The starting design is a nanobody (VHH) modelled against a DUF465 domain-containing protein from Verrucomicrobiota. It sits across a loop of the target and the helices on either side.

Target sequence: MDLHHPILREFPEHREVIRRLKGSDDHFRNIFDEYHRLDDEIYRIEEDIDFATDQEIEELKMRRAKLKDYIYHLIRHAPPACPACDGTGFVRQDPLRFGPAA

Starting nanobody: QVQLVESGGGLVQAGASLRLSCAASGSDSDITIFRYGWYRQAPGKQRELVAAILASVGLANYADSVKGRFTISRDRAKNMVYLQMNSLKPEDTAVYYCNFIFRYGGSRFESWGQGTQVTVSS

Backbone model:
């Protein structure tokens, strides 16, 4: 079993919002990447690939949990999708570029 | 084998600053460092952790007695670790040792430097 906790597995019901925010929001992308960096380091310590003290791994786990909560906050407060917008506020004329939910 | 060399120690007055450096030298090996540490030992006392930093994510932790005064940092490309020591107190007088925990050839190793003396006069 893969012991990683990727955000897309933690919030499968929010997959489309996550994909949109990753593509459009630099702040979300930075937090998303930081979460996954922490998750990978915790995995590597638990698998004896990397080393940290018990106190250090517990601190990493606390930071991962706080980042996960913050990611959830960003997801829940994301503006609704605008399939007609291209980031400028103008209507887009190419409906095939947005999947079924866009 | 990996050899650790500390530098930057010395005698200073209380309130002064020092910057310790530690390098892995004599190594042409393929090593991956996981954790850098600074420890200190005063006469008659056990060696104690001062600060440590995880190489990958940059998480640093500090002994309570040095929080806010000392800063650990690392240079992953050069396999170096630093300790910036500000507002030094006589209680900081000790031999300071650097410590690397690393992987080489599939195994985990721990190396220590020989130590550098820091003396803080009142």
């Amino acid at each position: 079993m893969d012991l990683h906790h990727p955000i897309l597995r933690e919030f499968p019901e929010h997959r489309e919002v996550i994909r949109r925010l990753k593509g459009s929001d630099d702040h979300f992308r930075n937090i998303f990447d930081e979460y996954h960096r922490l998750d990978d380091e915790i995995y590597r310590i638990e698998e004896d690939i990397d080393f940290a003290t018990d106190q250090e791994i517990e601190e990493l786990k606390m930071r991962r949990a706080k980042l996960k909560d913050y990611i959830y906050h960003l997801i829940r407060h994301a503006p609704p999708a605008c399939p007609a917008c291209d980031g400028t506020g103008f209507v887009r004329q190419d409906p095939l570029r947005f999947g079924p939910a866009a | 084998q990996v050899q650790l060399v500390e530098s930057g120690g010395g005698l200073v007055q209380a309130g002064a600053s020092l910057r310790l450096s530690c390098a892995a030298s004599g190594s042409d090996s393929d090593i991956t460092i996981f954790r850098y540490g600074w420890y200190r030992q005063a006469p008659g006392k056990q060696r104690e952790l001062v600060a440590a930093i995880l190489a990958s994510v940059g998480l640093a932790n500090y002994a309570d007695s040095v929080k806010g005064r000392f800063t650990i940092s690392r240079d992953r490309a050069k396999n170096m670790v630093y300790l910036q020591m500000n507002s030094l107190k006589p209680e900081d007088t000790a031999v300071y040792y650097c410590n690397f925990i690393f992987r080489y050839g599939g195994s985990r190793f721990e190396s220590w430097g020989q130590g550098t003396q820091v003396t803080v006069s009142s």

Residues are numbered sequentially along each chain, not by an antibody scheme. All structures and binding effects here are computed, not measured, and may be mistaken.

In CDR1, Phe34 rests on target Asp50, while Arg35 lies against target Phe51 and forms a salt bridge with target Glu56. CDR2 covers the helices: Leu54 touches the target's Ala52, Glu56 and Leu60, Val57 meets its Leu38 and Glu41, Leu59 meets its Glu59 and Leu60, and Asn61 hydrogen-bonds to its Glu56. CDR3 takes the loop, with Ile101 on target Phe51 and both Arg103 and Arg108 bonding to the backbone. Arg108 also pairs with target Asp48.

The first variant is Ile101→His, and predicted binding is improved. Both side chains touch target Phe51, but a flat imidazole may suit that aromatic ring better than a branched chain does. Nearby, binder Phe34 reaches the same ring and Ser56 gains a hydrogen bond to target Glu41, while Leu54 loses touch with target Ala52 and Glu56. His101 is carried forward in the running best.

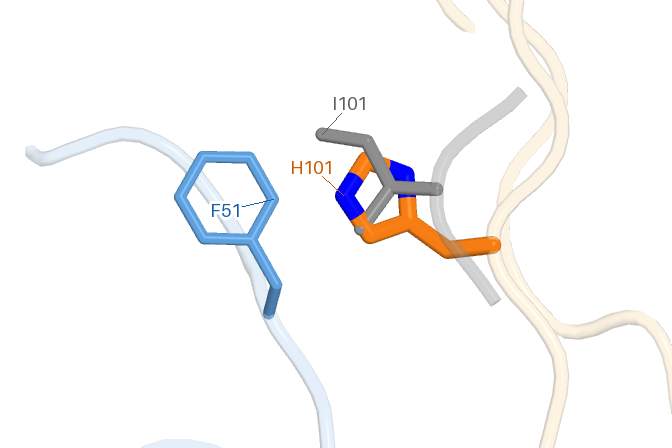
Ile101→His beside target Phe51, with the old side chain in gray, the new one in orange and the target in blue. Only one of the repeated predictions is pictured each time, with dashes for its possible hydrogen bonds; the text counts only contacts that most of the models share.

With Phe34→Tyr + Arg35→Tyr + Leu54→Met + Arg103→Tyr, predicted binding is greatly reduced. In the running best, Arg35 and Arg103 form salt bridges with target Glu56 and Asp50, respectively, which tyrosine cannot do. Lost charge is a plausible cause, but the variant has no reliable pose to inspect.

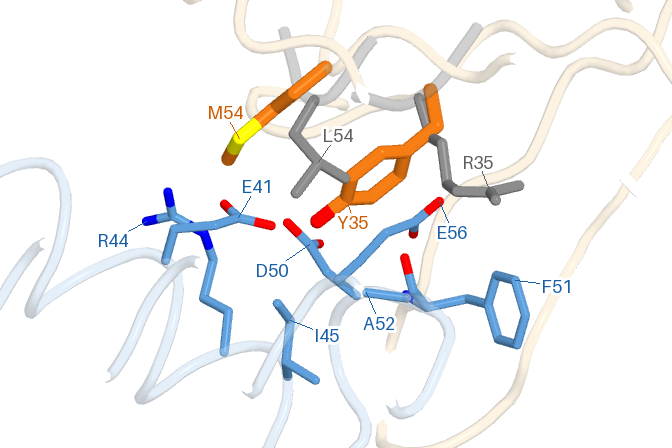
Arg35→Tyr and Leu54→Met, overlaid on the earlier pose near target Phe51, Ala52 and Glu56.

Phe34→Trp + Arg35→Lys + Ser56→Tyr + Leu59→Thr sharply reduces predicted binding. The original residues touched the target's loop and both helices. Where their replacements sit is uncertain, so none can be singled out.

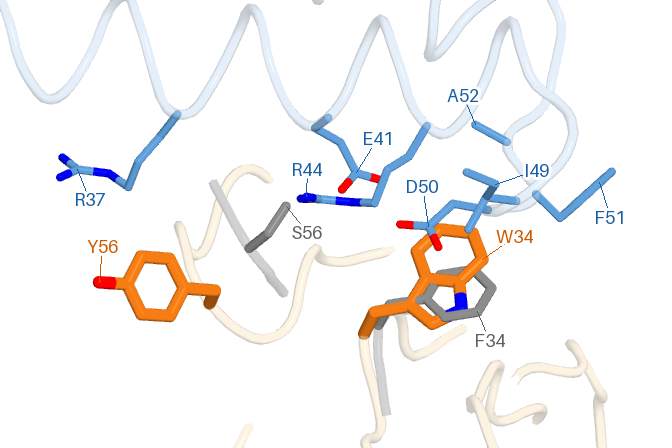
Ser56→Tyr and Phe34→Trp, placed on the earlier pose by target Glu41, Asp50 and Phe51.

For Arg35→Lys + Leu54→Phe + Ser56→Ala + Arg108→Asn, predicted binding is much reduced. Lys35 keeps the salt bridge to target Glu56, and Phe54 touches more of the target than leucine did. However, Ala56 gives up the hydrogen bond to target Glu41, and Asn108 loses the salt bridge to target Asp48. Wider packing apparently does not make up for the other changes.

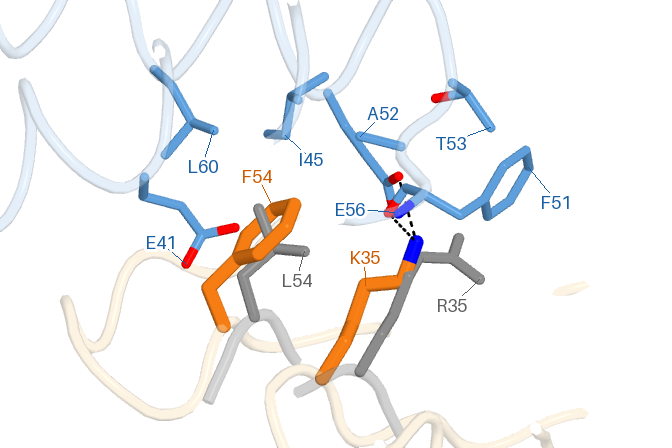
Leu54→Phe and Arg35→Lys among target Ile45, Phe51, Glu56 and Leu60.

Leu59→Phe leaves predicted binding essentially unchanged. The ring lies against target Glu59 and Leu60 just as leucine did, suggesting room for either hydrophobic shape. The running best keeps leucine.

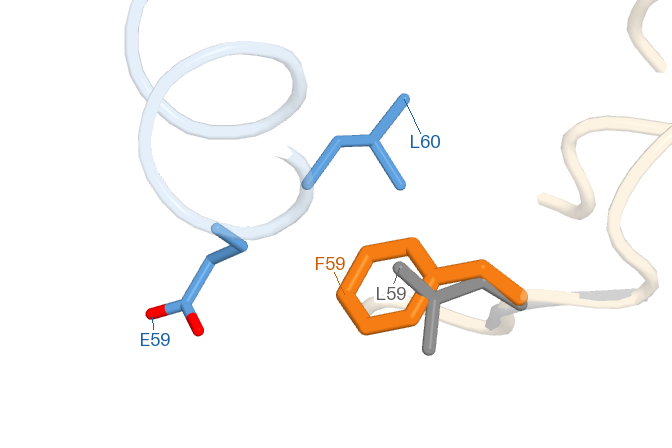
Leu59→Phe next to target Glu59 and Leu60.

Next comes Phe34→Tyr + Leu54→Tyr + His101→Asn + Arg103→Asn, which greatly reduces predicted binding. It removes the histidine ring from target Phe51 and the positive charge from beside target Asp50. Either loss could matter, but the modelled complex is too uncertain to tell.

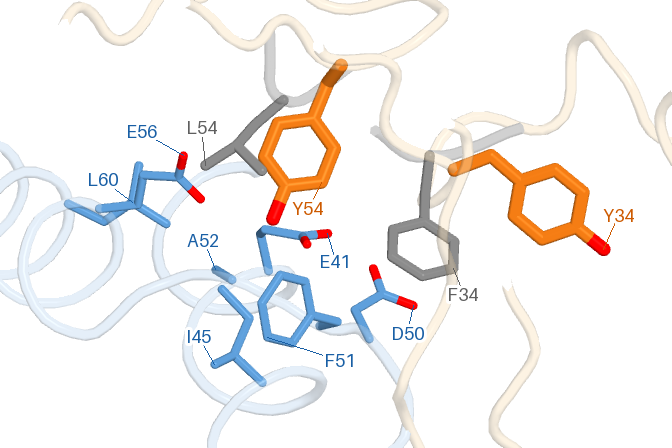
Leu54→Tyr and Phe34→Tyr, superimposed on the earlier pose near target Asp50, Phe51 and Leu60.

Under Arg35→Gly + Val57→Leu + Leu59→Tyr + Arg108→Asn, predicted binding is strongly reduced. No dependable placement emerges. The arginines that paired with target Glu56 and Asp48 are both gone, probably a costly change on so acidic a surface.

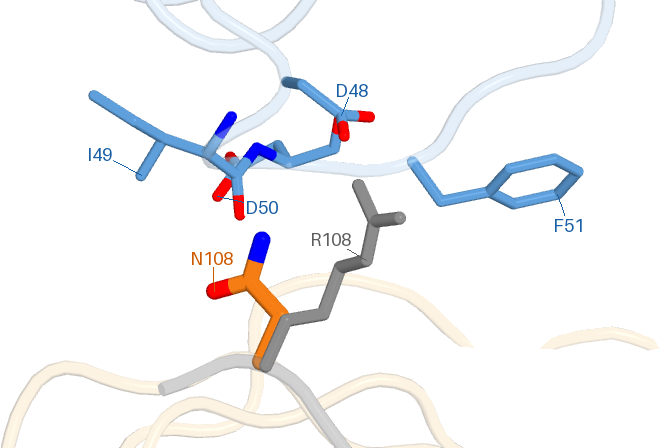
Arg108→Asn, laid onto the earlier pose beside target Asp48, Ile49, Asp50 and Phe51.

The single mutation Val57→Ile reduces predicted binding. Valine touches target Arg37 and Leu38, whereas isoleucine trades the arginine for target Leu60. One extra carbon shifts the packing, though the contacts do not show why that is unfavorable.

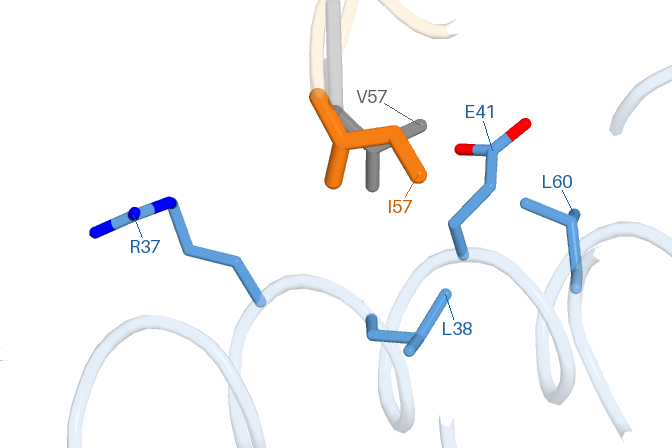
Val57→Ile with target Arg37, Leu38, Glu41 and Leu60.

With Arg35→Trp alone, predicted binding is greatly reduced, and the nanobody has no convincing position on the target. Arginine offers both a long side chain to lay against target Phe51 and a charge for target Glu56. Tryptophan is neutral and bulky, so lost charge, poor fit or both may be responsible.

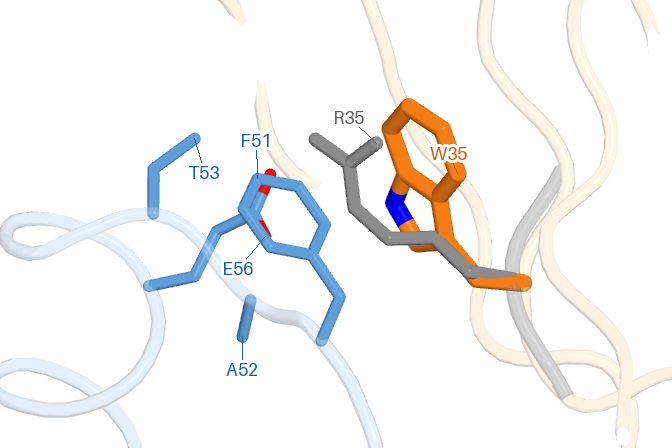
Arg35→Trp, overlaid on the earlier pose near target Phe51 and Glu56.

Ser56→Arg + Val57→Ile + Leu59→Phe + Arg108→Ile leaves predicted binding about unchanged. Arg56 makes salt bridges to target Asp40 and Glu41, though it also approaches the positive target Arg44. Ile108 still touches target Asp50 but loses the bonds to target Asp48. Gains on the helix may offset losses on the loop, and the running best stays as it is.

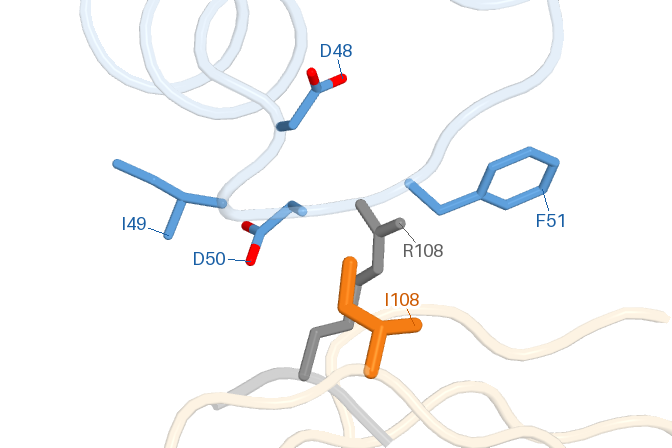
Arg108→Ile alongside target Asp48, Ile49, Asp50 and Phe51.

Combining Phe34→Asn + Val57→Asn + Asn61→Pro + His101→Tyr reduces predicted binding by a wide margin. Asn34 and Tyr101 remain on the target's loop, but Asn57 only grazes the surface, where valine sat against target Arg37 and Leu38. Pro61 also loses the hydrogen bond that Asn61 makes to target Gln55 in the running best. Both losses may contribute.

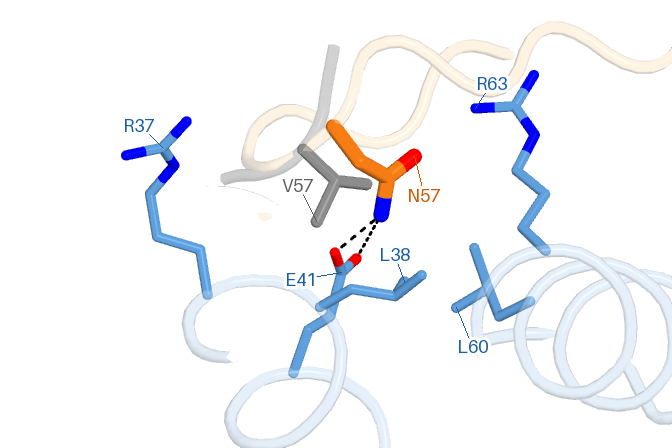
Val57→Asn near target Arg37, Leu38, Glu41 and Leu60.

On its own, Arg108→Asn reduces predicted binding. Arginine holds target Asp48 by both side chain and backbone, and lies along target Asp50 and Phe51. The shorter, neutral asparagine manages only a hydrogen bond to the backbone of target Ile49, apparently a poor exchange.

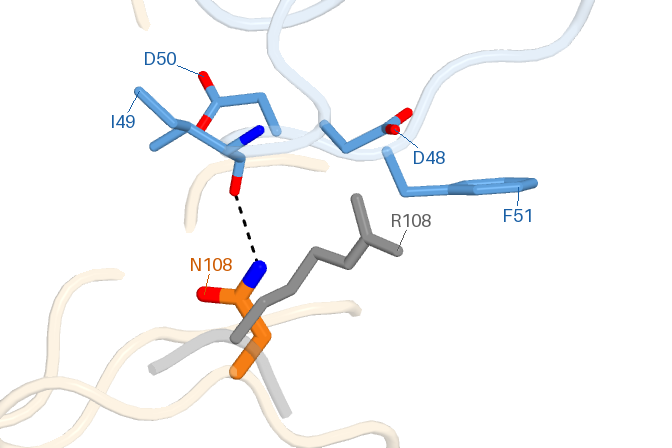
Arg108→Asn at the target loop from Asp48 to Phe51.

In the variant Phe34→Trp + Leu54→Tyr + Leu59→Tyr + Arg108→Pro, predicted binding is severely reduced. Larger rings may crowd the interface, and proline cannot reproduce arginine's bonds to target Asp48. Without a trustworthy pose, these remain guesses.

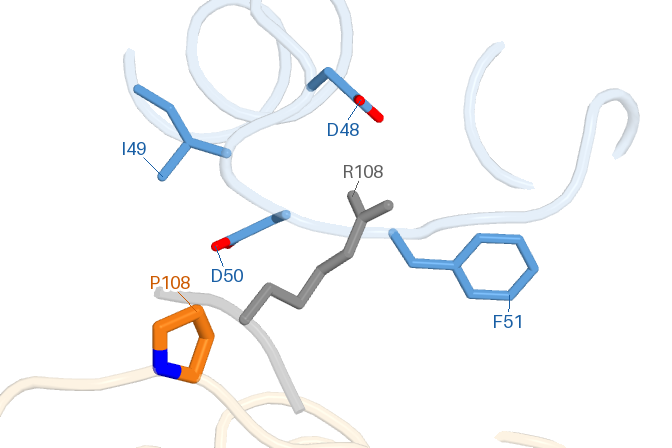
Arg108→Pro, placed on the earlier pose by target Asp48, Asp50 and Phe51.

Leu54→Tyr + Ser56→Tyr + Leu59→Pro + Arg108→Gly greatly reduces predicted binding. Both leucines that touched target Leu60 are replaced, along with the partners of target Glu41 and Asp48. Proline might also distort CDR2, although the new arrangement is unresolved.

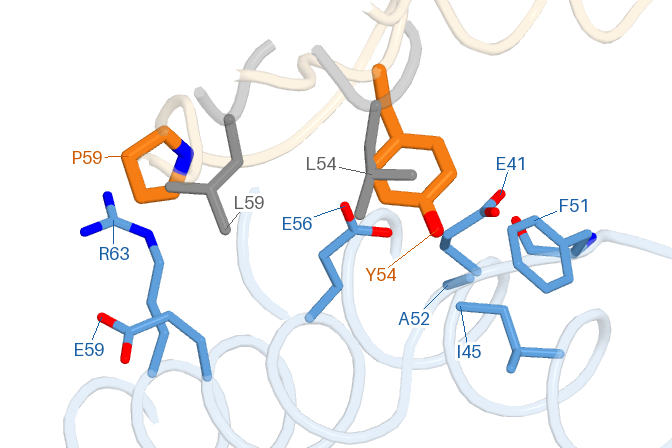
Leu54→Tyr and Leu59→Pro, superimposed on the earlier pose near target Ala52, Glu56 and Glu59.

After Ser56→Gly + Asn61→Ile + His101→Tyr + Arg108→Tyr, predicted binding is reduced. Gly56 still bonds to target Glu41 through the backbone, and Tyr101 stays on target Phe51. Ile61 and Tyr108 offer only packing in place of polar bonds to target Gln55 and Asp48, which may account for part of the decline.

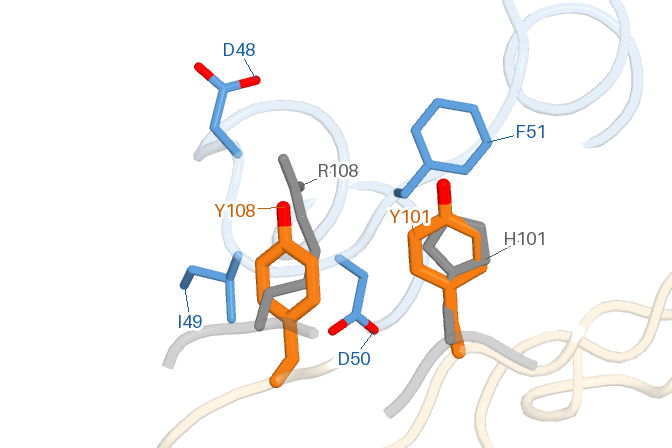
Arg108→Tyr and His101→Tyr beside target Asp48, Ile49 and Phe51.

For Phe34→Tyr + Leu54→Arg + Val57→Pro + Asn61→Gly, predicted binding is sharply reduced. A charge replaces the leucine next to target Leu60, while proline and glycine alter the flexibility of CDR2. Any of these could be disruptive, but no credible pose is available to check.

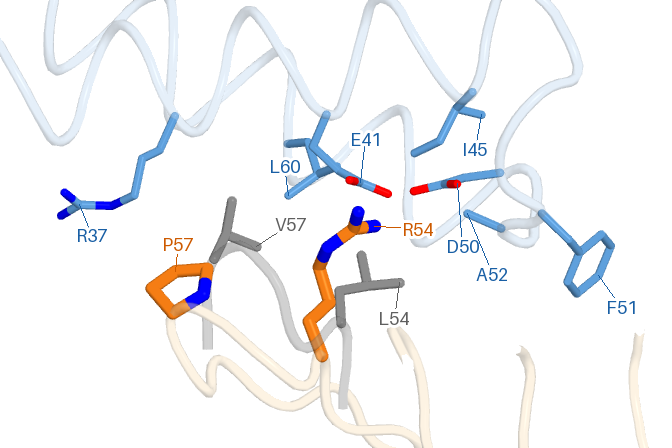
Leu54→Arg and Val57→Pro, overlaid on the earlier pose near target Arg37, Glu41 and Leu60.

With Phe34→Leu + Val57→Ile + Leu59→His + Arg108→Ile, predicted binding is improved. Leu34 keeps the contacts with target Asp50 and Phe51, Ile57 meets target Glu41 and Leu60, and His59 touches that same leucine. Ile108 only brushes the loop and Ser56 loses its hydrogen bond, but Arg103 now bonds to the backbone of target Asp48 and is clear of target Arg44. The contacts do not fully explain the gain, and since Ile57 was unfavorable alone, context seems to matter. All four mutations enter the running best.

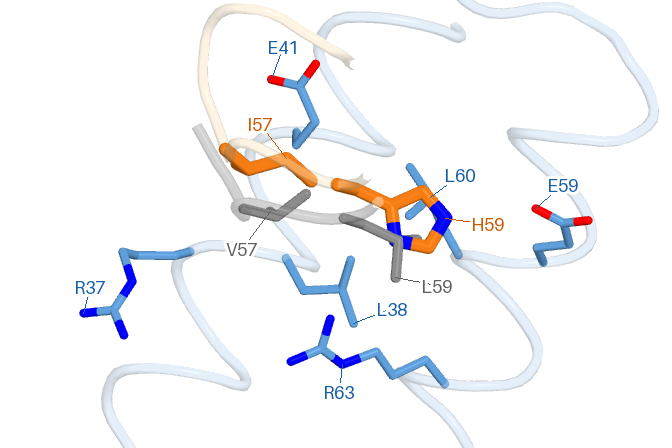
Val57→Ile and Leu59→His among target Leu38, Glu41, Glu59 and Leu60.

Ser56→Arg + His59→Phe + Ala60→Ile + Ser107→Arg improves predicted binding. Where serine hardly reached the target, Arg56 forms salt bridges with its Asp40 and Glu41, despite its nearby Arg44. Phe59 covers target Glu59 as well as Leu60, and Ile57 gains a backbone hydrogen bond with target Arg37. Binder residues 60 and 107 make no lasting contact before or after. The new salt bridges are a plausible source of the gain, though no mutation is isolated, and all four are kept.

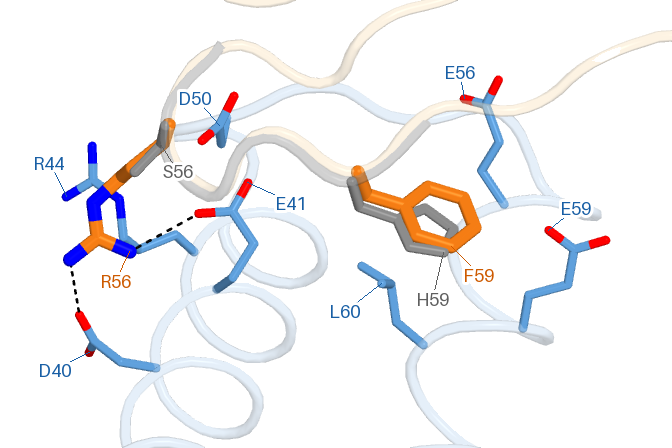
Ser56→Arg and His59→Phe with target Asp40, Glu41, Arg44, Glu59 and Leu60.

That last variant is the best overall, with a confidently modelled interface and predicted binding greatly improved over the start. It carries Phe34→Leu + Ser56→Arg + Val57→Ile + Leu59→Phe + Ala60→Ile + Ile101→His + Ser107→Arg + Arg108→Ile.

Final nanobody: QVQLVESGGGLVQAGASLRLSCAASGSDSDITILRYGWYRQAPGKQRELVAAILARIGFINYADSVKGRFTISRDRAKNMVYLQMNSLKPEDTAVYYCNFHFRYGGRIFESWGQGTQVTVSS

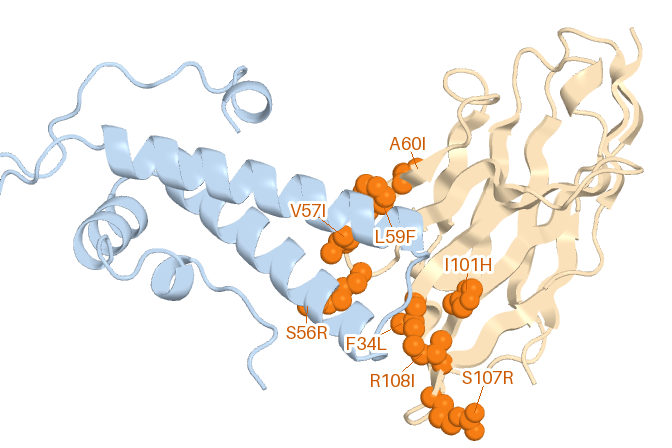
The whole final complex, with the target in pale blue, the binder in pale orange and side chains that differ from the start as orange spheres.

Against this target, the predictions favor positive charges placed by acidic residues, with moderately sized side chains packed between them. On the helices, that means binder Arg35 paired with target Glu56 and, in a suitable background, binder Arg56 reaching target Asp40 and Glu41. The binder's CDR2 does best with leucine at 54 and a branched hydrophobic residue at 57, where the choice of valine or isoleucine seems to depend on other mutations. Position 59 accepts leucine or phenylalanine, and histidine in combination.

On the loop, the predictions favor His101 against target Phe51, leucine or phenylalanine at binder position 34 against target Asp50, and Arg103 within reach of the target's backbone. Binder position 108 accepts arginine or, alongside other changes, isoleucine, but asparagine there reduces predicted binding.

The changes to avoid are replacing binder Arg35 or Leu54, putting tyrosine or tryptophan at binder position 34, and introducing proline into the contacting loops. Every variant that does any of these has greatly reduced predicted binding, although only Arg35→Trp shows the effect in isolation.